# Nanobody variants against a Bacillus DUF3850 protein

The target was a DUF3850 domain-containing protein from Bacillus.

Target sequence: MDASAIIEFRHVKDLNDKEGDFIFRTTKGVIDADIQDGEFDLWTGDIIPIKTHEGTKNYKVLKVKYNPLNDNNRVYFVAEHEEK

Starting nanobody, numbered sequentially along the chain: EVQLVESGGGVVQPGGSLRLSCAASGFTVSDYAMYWYRQAAGIERELIASIYRSGGPLYVDSVKGRFTISRDNSENTMYLQMNSLRAEDTGLYYCAASGEELGPDGIYWGQGTLVTVSS

Predicted complex (target, then binder):
């Protein structure tokens, strides 16, 4: 995967929300910079903390979408995850 | 059968260190995303560190630079090294793993280990 590949996160309420609301966008190179032995890769069901202007919120990955003509770019569709 | 067992909690003075362990059985730790949470009395559980199959770790700001999450695949165990501990780190620490087959919500929880930071 090219370091310049775009990684985007979008907030959805559930899988019926096809577009979602933009959270943030970064590149593969930037997000990989802090790992020692691998590449950043999230799967459906994974939980990721995302820092927003309102503070850090936890999100669960509901869907991963790849560009069919360029599978380096990814869009993660995430929903707020509450720990009880 | 899936099981997560935390250990290593205890009483420690501010500025001290502890290493928590999360021994897993019924699945291989390297095949799943895994997490540390903590819960202070009267507060909801807080995700503090995560490690993914081939990426991470990630930390929330309150522990970044002081805590280190890691895995030892030969012992099927995840660890949390906690340094420069503060009174506000006091709480019940849980490990967790996410995966469709691990539980009804896709998340399996350990039972917790208590960490008390007090002088």
């Amino acid at each position: 995967m090219d370091a310049s590949a775009i990684i985007e996160f979008r907030h959805v309420k559930d899988l019926n929300d096809k577009e979602g609301d933009f959270i943030f966008r970064t590149t593969k190179g930037v997000i990989d910079a802090d790992i020692q032995d691998g590449e950043f890769d999230l799967w459906t069901g994974d939980i990721i903390p995302i820092k927003t202007h309102e503070g850090t919120k936890n999100y669960k990955v509901l869907k991963v979408k790849y560009n069919p003509l360029n599978d380096n770019n990814r869009v993660y569709f995430v929903a707020e995850h509450e720990e009880k | 059968e899936v099981q997560l067992v935390e250990s290593g909690g205890g009483v420690v003075q501010p500025g001290g260190s502890l290493r928590l362990s999360c021994a897993a059985s019924g699945f291989t730790v390297s095949d799943y995303a895994m997490y540390w949470y903590r819960q202070a009395a009267g507060i909801e559980r807080e995700l503090i560190a995560s490690i993914y199959r081939s990426g991470g770790p990630l930390y929330v700001d309150s522990v970044k630079g002081r805590f280190t999450i890691s895995r030892d695949n030969s012992e099927n165990t995840m660890y949390l090294q906690m340094n420069s501990l503060r009174a506000e780190d006091t709480g019940l620490y849980y490990c967790a793993a996410s995966g469709e087959e691990l539980g009804p919500d896709g998340i399996y929880w350990g039972q917790g280990t208590l960490v008390t930071v007090s002088s």

All structures and binding outcomes described here were predicted by computation rather than measured.

(1) The first candidate carried Ala33Val/Gly55Lys, in the binder's CDR1 and CDR2. The starting nanobody could not be placed reliably on the target, so neither original residue had assignable contacts. Computationally, the candidate bound less favorably than the start, which remained the current lead. Its placement was also uncertain, leaving no structural explanation.

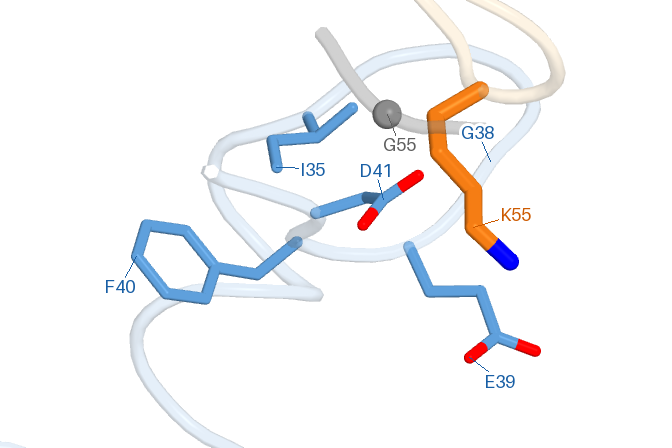
Gly55Lys near target Ile35 and Gly38 to Asp41, with the old side chain gray, the new one orange and target residues blue. Dashes in these pictures mark polar contacts in a single prediction; the text goes by what most predictions agree on, which may be fewer bonds.

(2) Tyr52Arg exchanged a CDR2 aromatic ring, whose partners were likewise undefined, for a flexible, positively charged side chain. Predicted binding diminished in this mutant. No dependable pose emerged to show why, and the tyrosine stayed.

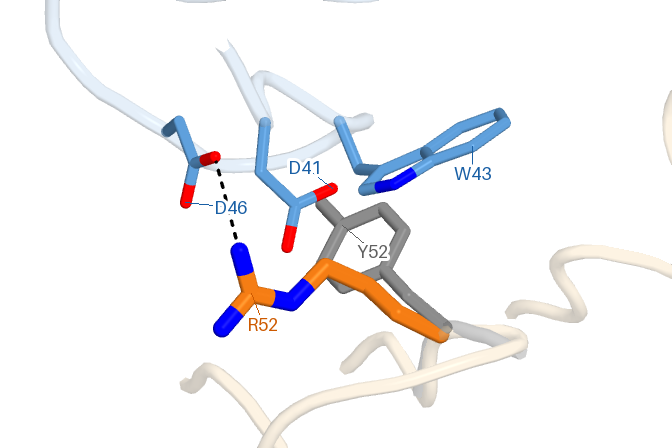
Tyr52Arg near target Asp41, Trp43 and Asp46, with the old binder superposed on the new pose.

(3) Consider Gly56Met, which added a long hydrophobic side chain at a CDR2 position with no assignable contacts. Relative to the current lead, predicted affinity rose sharply. The binder now took a defined pose, with Met56 lying against target Ile35, Glu39, Phe40 and Leu42. Methionine probably anchored the loop by covering a largely nonpolar patch that glycine could not reach. This candidate became the current lead.

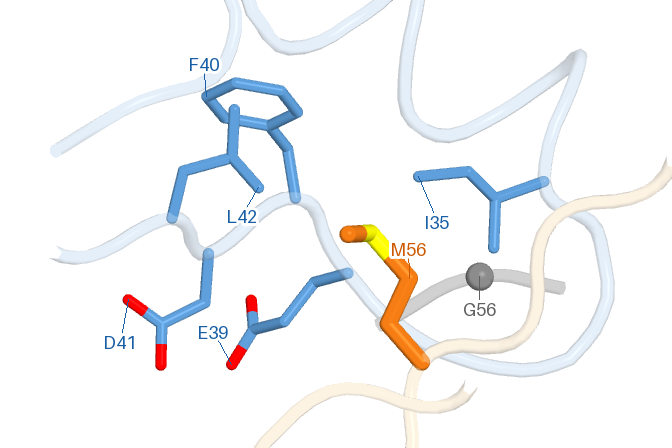
Gly56Met with target Ile35 and Glu39 to Leu42.

(4) Arg53Lys/Ser54Asp altered two CDR2 neighbors. Arg53 had rested on target Trp43 and formed a salt bridge with Asp46, while Ser54 touched target Asp41. The change greatly decreased the binder's modelled affinity and was dropped. No reliable pose remained. Lysine kept the charge but lacked arginine's flat guanidinium group, and Asp54 may have been repelled by target Asp41; either could have been responsible.

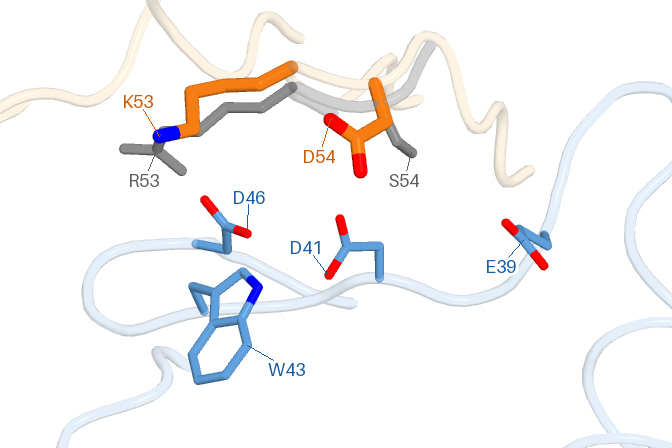
Arg53Lys/Ser54Asp with target Glu39, Asp41, Trp43 and Asp46.

(5) Tyr52Ser/Leu58Gly shortened two CDR2 residues. In the current lead, Tyr52 lay against target Leu42 and Asp46 and hydrogen-bonded to the Ile47 backbone, while Leu58 met target Ile48. The binder bearing both substitutions was predicted to underperform the lead by a wide margin. Its position became uncertain, plausibly because so much packing surface had gone, though the two effects could not be separated.

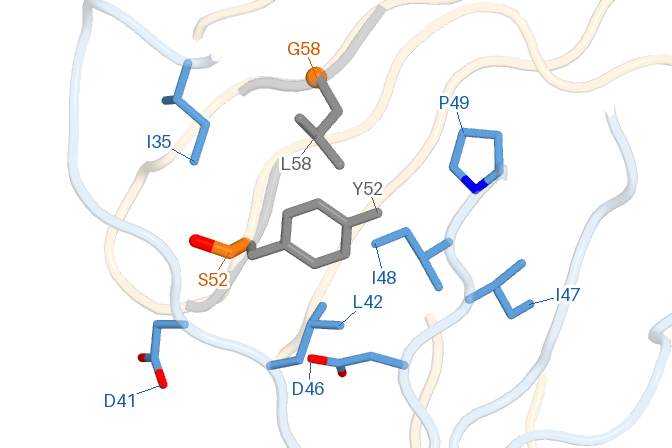
Tyr52Ser/Leu58Gly superposed on the earlier pose, with target Ile35, Asp41, Leu42 and Asp46 to Pro49.

(6) Leu58Asn changed only the leucine that touched target Ile48, to a polar residue of similar size. In the computed comparison, this candidate bound far less favorably than the current lead. It had no convincing pose, suggesting that position 58 needed hydrophobic character, since an amide pressed against isoleucine gives up water without gaining a hydrogen-bond partner.

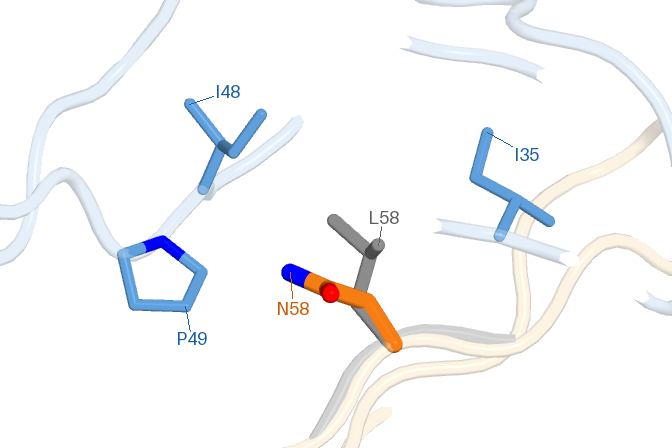
Leu58Asn superposed on the earlier pose, with target Ile35, Ile48 and Pro49.

(7) Arg53Val/Met56Val put short, branched side chains in place of the arginine on target Trp43 and Asp46 and the methionine on the patch around target Phe40. The mutant's predicted binding was greatly diminished. It could not be placed with confidence. Valine could form no salt bridge and probably lacked methionine's reach, but the share of each loss was unknown.

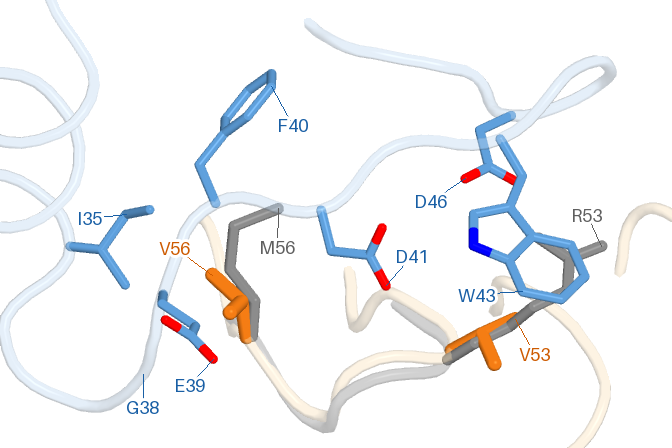
Arg53Val/Met56Val superposed on the earlier pose, with target residues including Ile35, Phe40, Trp43 and Asp46.

(8) Next came Gly103Asp, at a CDR3 position with no persistent target contact. Expected affinity was neither appreciably raised nor lowered, and the current lead was kept. Asp103 also found no steady partner, which may explain the indifference. The backbone of neighboring Pro104 gained a hydrogen bond to target Lys60, without evident benefit.

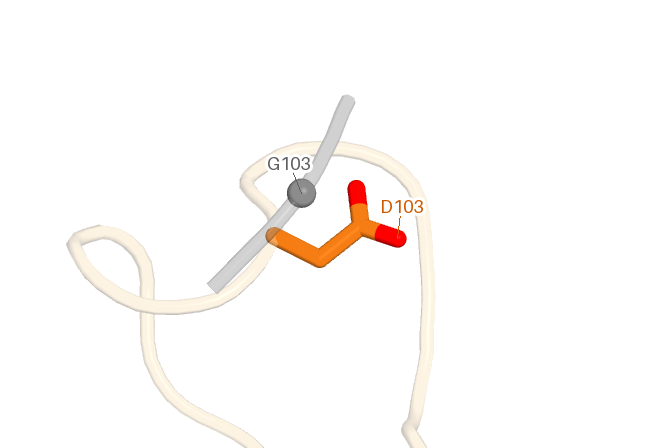
Gly103Asp, with no target residue near enough to be drawn.

(9) Ser50Asp introduced a carboxylate where a CDR2 serine had only grazed target Ile47 and Pro49. The substitution steeply decreased the binder's predicted affinity. The complex lost its defined arrangement, possibly because a larger, charged group was costly to bury beside those nonpolar residues. Light contact evidently did not mean that a position was free to vary.

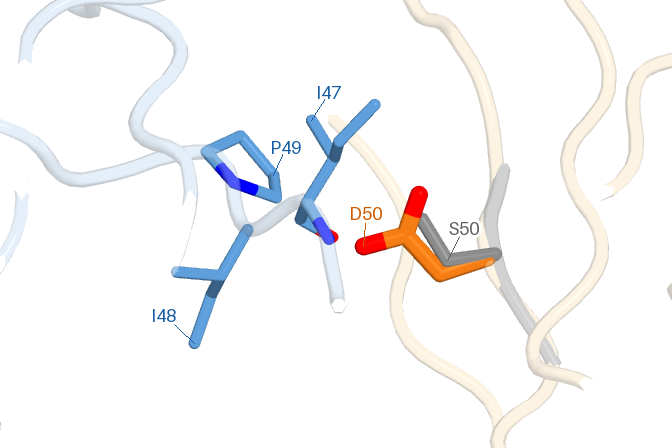
Ser50Asp superposed on the earlier pose, with target Ile47, Ile48 and Pro49.

(10) Ala33Ser/Gly103Asp added a hydroxyl to a CDR1 alanine that brushed target Asp46, and again replaced the unengaged CDR3 glycine. The binder bearing this pair outperformed the current lead in the predictions, and both substitutions were carried forward. Ser33 hydrogen-bonded to target Asp46, while Asp103 still had no stable contact. Elsewhere, Tyr52 gained packing against target Ile47, Leu58 reached target Pro49, and Arg53 hydrogen-bonded to the target's Thr44 backbone. Because Gly103Asp alone had been neutral, the serine was the likely source of the gain.

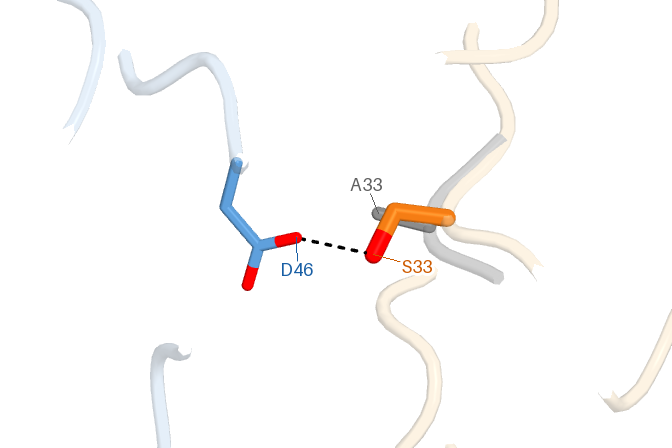
Ala33Ser with target Asp46.

(11) Pro57Thr/Ser98Thr replaced a CDR2 proline resting on target Ile35 and a CDR3 serine that skimmed target Gly45. Computationally, this candidate bound more favorably than the current lead and took its place. Thr57 made main-chain hydrogen bonds with the backbone of target Gln36 and Asp37, along with further hydrogen bonds and packing at Asp37. Thr98 bonded to the target's Gly45 backbone and leaned on Ile47. Binder Leu58 and Tyr59 picked up target Ile35 and Gln36, respectively, and Glu101 formed a salt bridge with target Lys60. In exchange, Leu58 and Val60 left target Pro49, and Asp105 lost its salt bridge to target Lys84. Replacing proline supplied a backbone NH, which may have helped CDR2 pair with the target loop, although this candidate alone could not assign the credit.

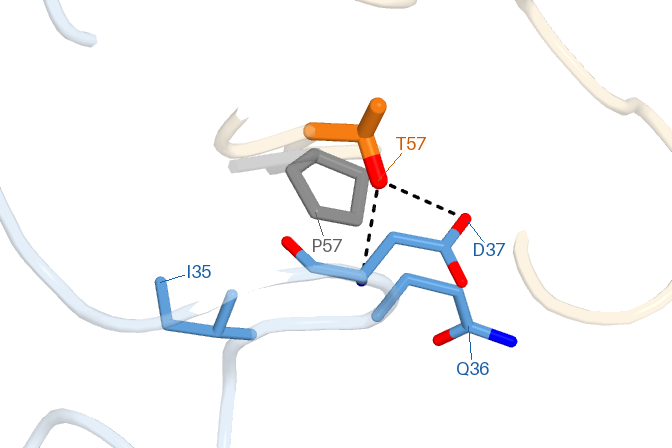
Pro57Thr with target Ile35, Gln36 and Asp37.

(12) Val29Phe/Thr98Ser enlarged a CDR1 residue with no lasting target contact and restored serine where threonine had met target Gly45 and Ile47. Predicted binding was preserved in the mutant, and the current lead stood. Phe29 found no regular partner, while Ser98 kept the Gly45 hydrogen bond without the Ile47 packing. Threonine's methyl group therefore seemed dispensable at 98, pointing to Thr57 as the main contributor in the previous candidate.

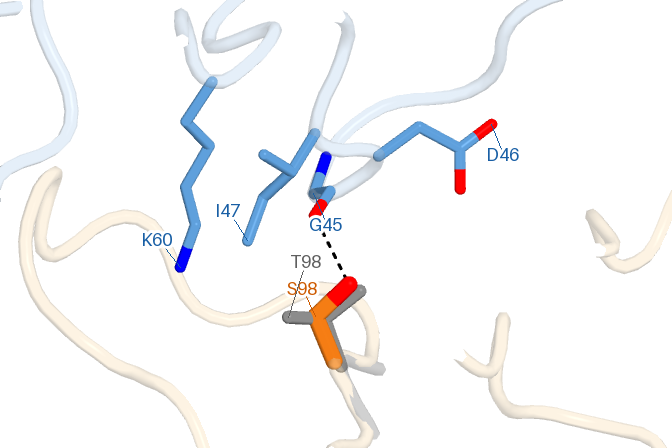
Thr98Ser with target Gly45, Asp46, Ile47 and Lys60.

(13) Take Ser33Lys/Tyr52Met, which changed the serine bonded to target Asp46 and the tyrosine spanning target Leu42, Asp46 and Ile47. Modelled affinity fell far below that of the current lead, and no trustworthy pose was found. Lysine might seem a natural partner for aspartate, but it may have been too long for a site that suited serine. Methionine also lacked tyrosine's ring and hydroxyl, so either substitution could have done the damage.

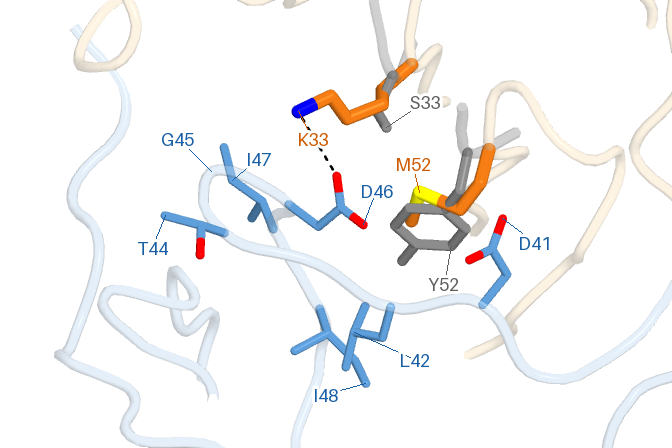
Ser33Lys/Tyr52Met with target Asp41, Leu42 and Thr44 to Ile48.

(14) Tyr52Leu/Arg53Ile made two CDR2 residues aliphatic. Between them, the originals had covered target Leu42, Trp43, Asp46 and Ile47, supplying a salt bridge and hydrogen bonds to the target backbone. This binder was predicted to underperform the current lead severely. Leu52 still touched target Asp46 and Ile53 still touched target Trp43, but their polar interactions were gone, as was the packing on Leu42 and Ile47. Binder Ser54, Leu58 and Glu101 also lost target Trp43, Ile35 and Lys60, respectively. Hydrophobic bulk alone was apparently insufficient for this pair.

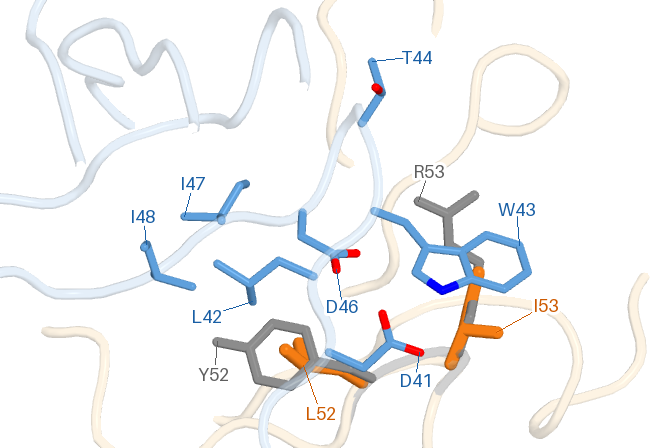
Tyr52Leu/Arg53Ile with target Asp41 to Thr44 and Asp46 to Ile48.

(15) Ser33Arg/Asp105Tyr placed large side chains at the CDR1 partner of target Asp46 and at a CDR3 aspartate that hydrogen-bonded to the target's Glu82 backbone. By computation, the candidate bound far less favorably than the current lead. It had no well-defined pose. Crowding at position 33 would fit both this result and the lysine one, but neither substitution was tested alone, and losing Asp105 may also have mattered.

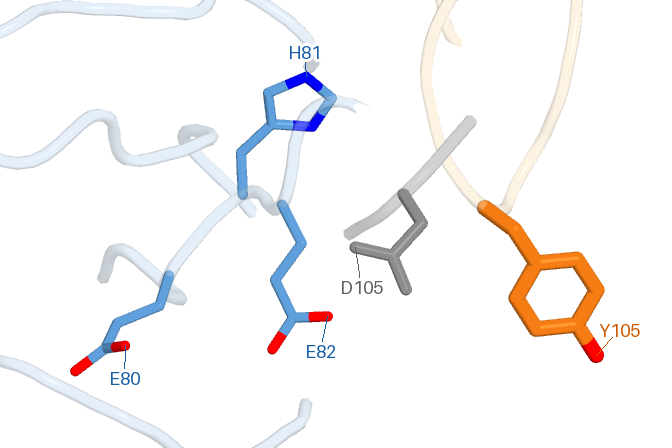
Asp105Tyr superposed on the earlier pose, with target Glu80, His81 and Glu82.

(16) Thr57Arg/Ile107His changed the threonine paired with target Gln36 and Asp37 and a CDR3 isoleucine lying against target His81. The mutant's expected binding was diminished relative to the current lead. Arg57 touched target Asp37 but, despite the opposite charges, made no salt bridge, and threonine's hydrogen bonds disappeared. His107 had no consistent contact, Thr98 let go of target Gly45 and Ile47, and Glu101 parted from target Lys60. Loosening of either loop could have accounted for the decline.

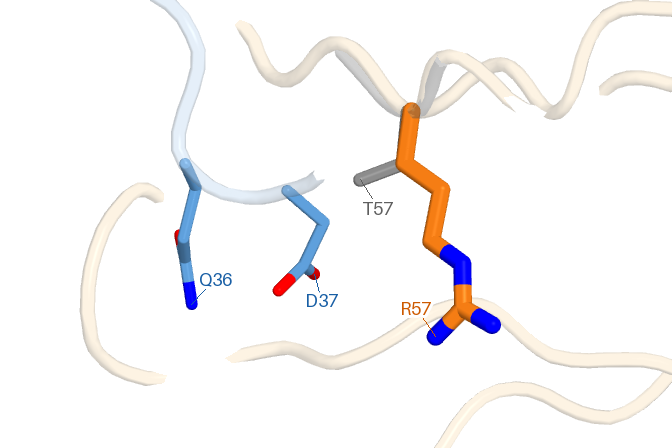
Thr57Arg with target Gln36 and Asp37.

(17) Consider Gly99Asn/Asp103Gly, both in CDR3. Gly99 had lightly touched target Thr44 and Gly45, and in the current lead the Asp103 backbone hydrogen-bonded to target Lys60. Predicted affinity was essentially unchanged, so the lead was retained. Asn99 remained marginal, and Gly103 kept the Lys60 bond, which needed no side chain. Framework Arg45 gained contact with target Glu83, Pro104 traded target Ala79 and His81 for a backbone bond to Lys60, and Glu101 lost its salt bridge. These shifts may have roughly cancelled.

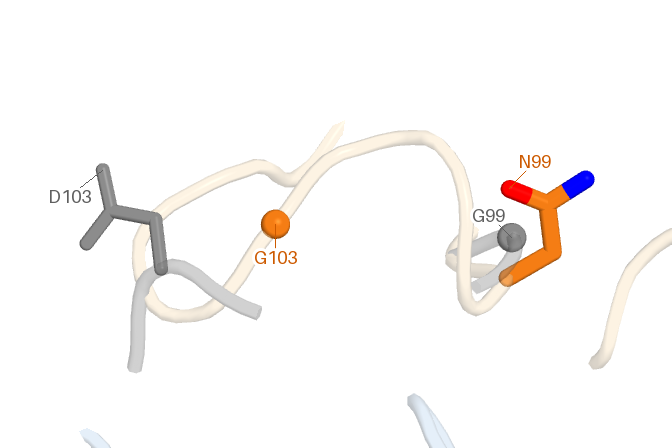
Gly99Asn/Asp103Gly, with no target residue near enough to be drawn.

The best design overall was candidate 11, which carried Ala33Ser/Gly56Met/Pro57Thr/Ser98Thr/Gly103Asp relative to the start. It was predicted to bind far better than the starting nanobody, with moderate confidence in the modelled interface.

Final sequence: EVQLVESGGGVVQPGGSLRLSCAASGFTVSDYSMYWYRQAAGIERELIASIYRSGMTLYVDSVKGRFTISRDNSENTMYLQMNSLRAEDTGLYYCAATGEELDPDGIYWGQGTLVTVSS

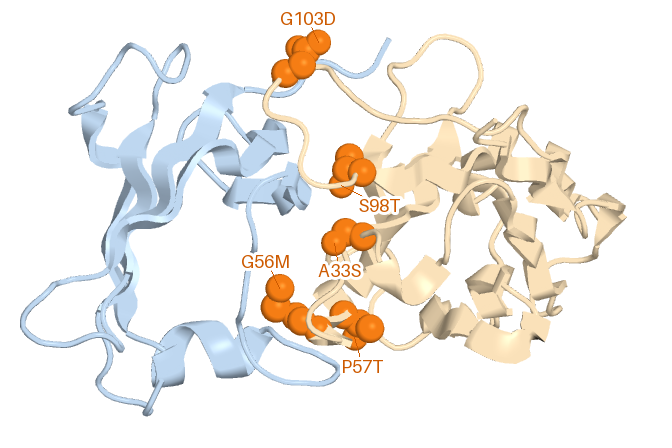
The whole final complex, with the target pale blue, the binder pale orange and side chains that differ from the start as orange spheres.

The predictions favored a binder that held this target chiefly through CDR2. Hydrophobic side chains suited two positions: methionine at 56, against target Ile35, Phe40 and Leu42, and leucine at 58, against target Ile35 and Ile48. Single substitutions supported both preferences. Between them, threonine was favored at 57, where it could hydrogen-bond along target Gln36 and Asp37. Around target Trp43, Asp46 and Ile47, the preference was for packing combined with polar bonds, supplied by Tyr52, Arg53 and the small hydroxyl side chain of Ser33, though that evidence came mostly from paired substitutions.

CDR3 and the framework extended the modelled interface toward target Lys60 and His81 to Glu83. Binder positions 98, 99 and 103 tolerated the alternatives tried, as did 29 in CDR1, whereas Asp105 and Ile107 were replaced only in unfavorable pairs and would be prudent to keep. The predictions argued against a negative charge at 50 or a polar amide at 58 and, less directly, against long basic residues at 33, an acid at 54, and aliphatic replacements at 52 and 53.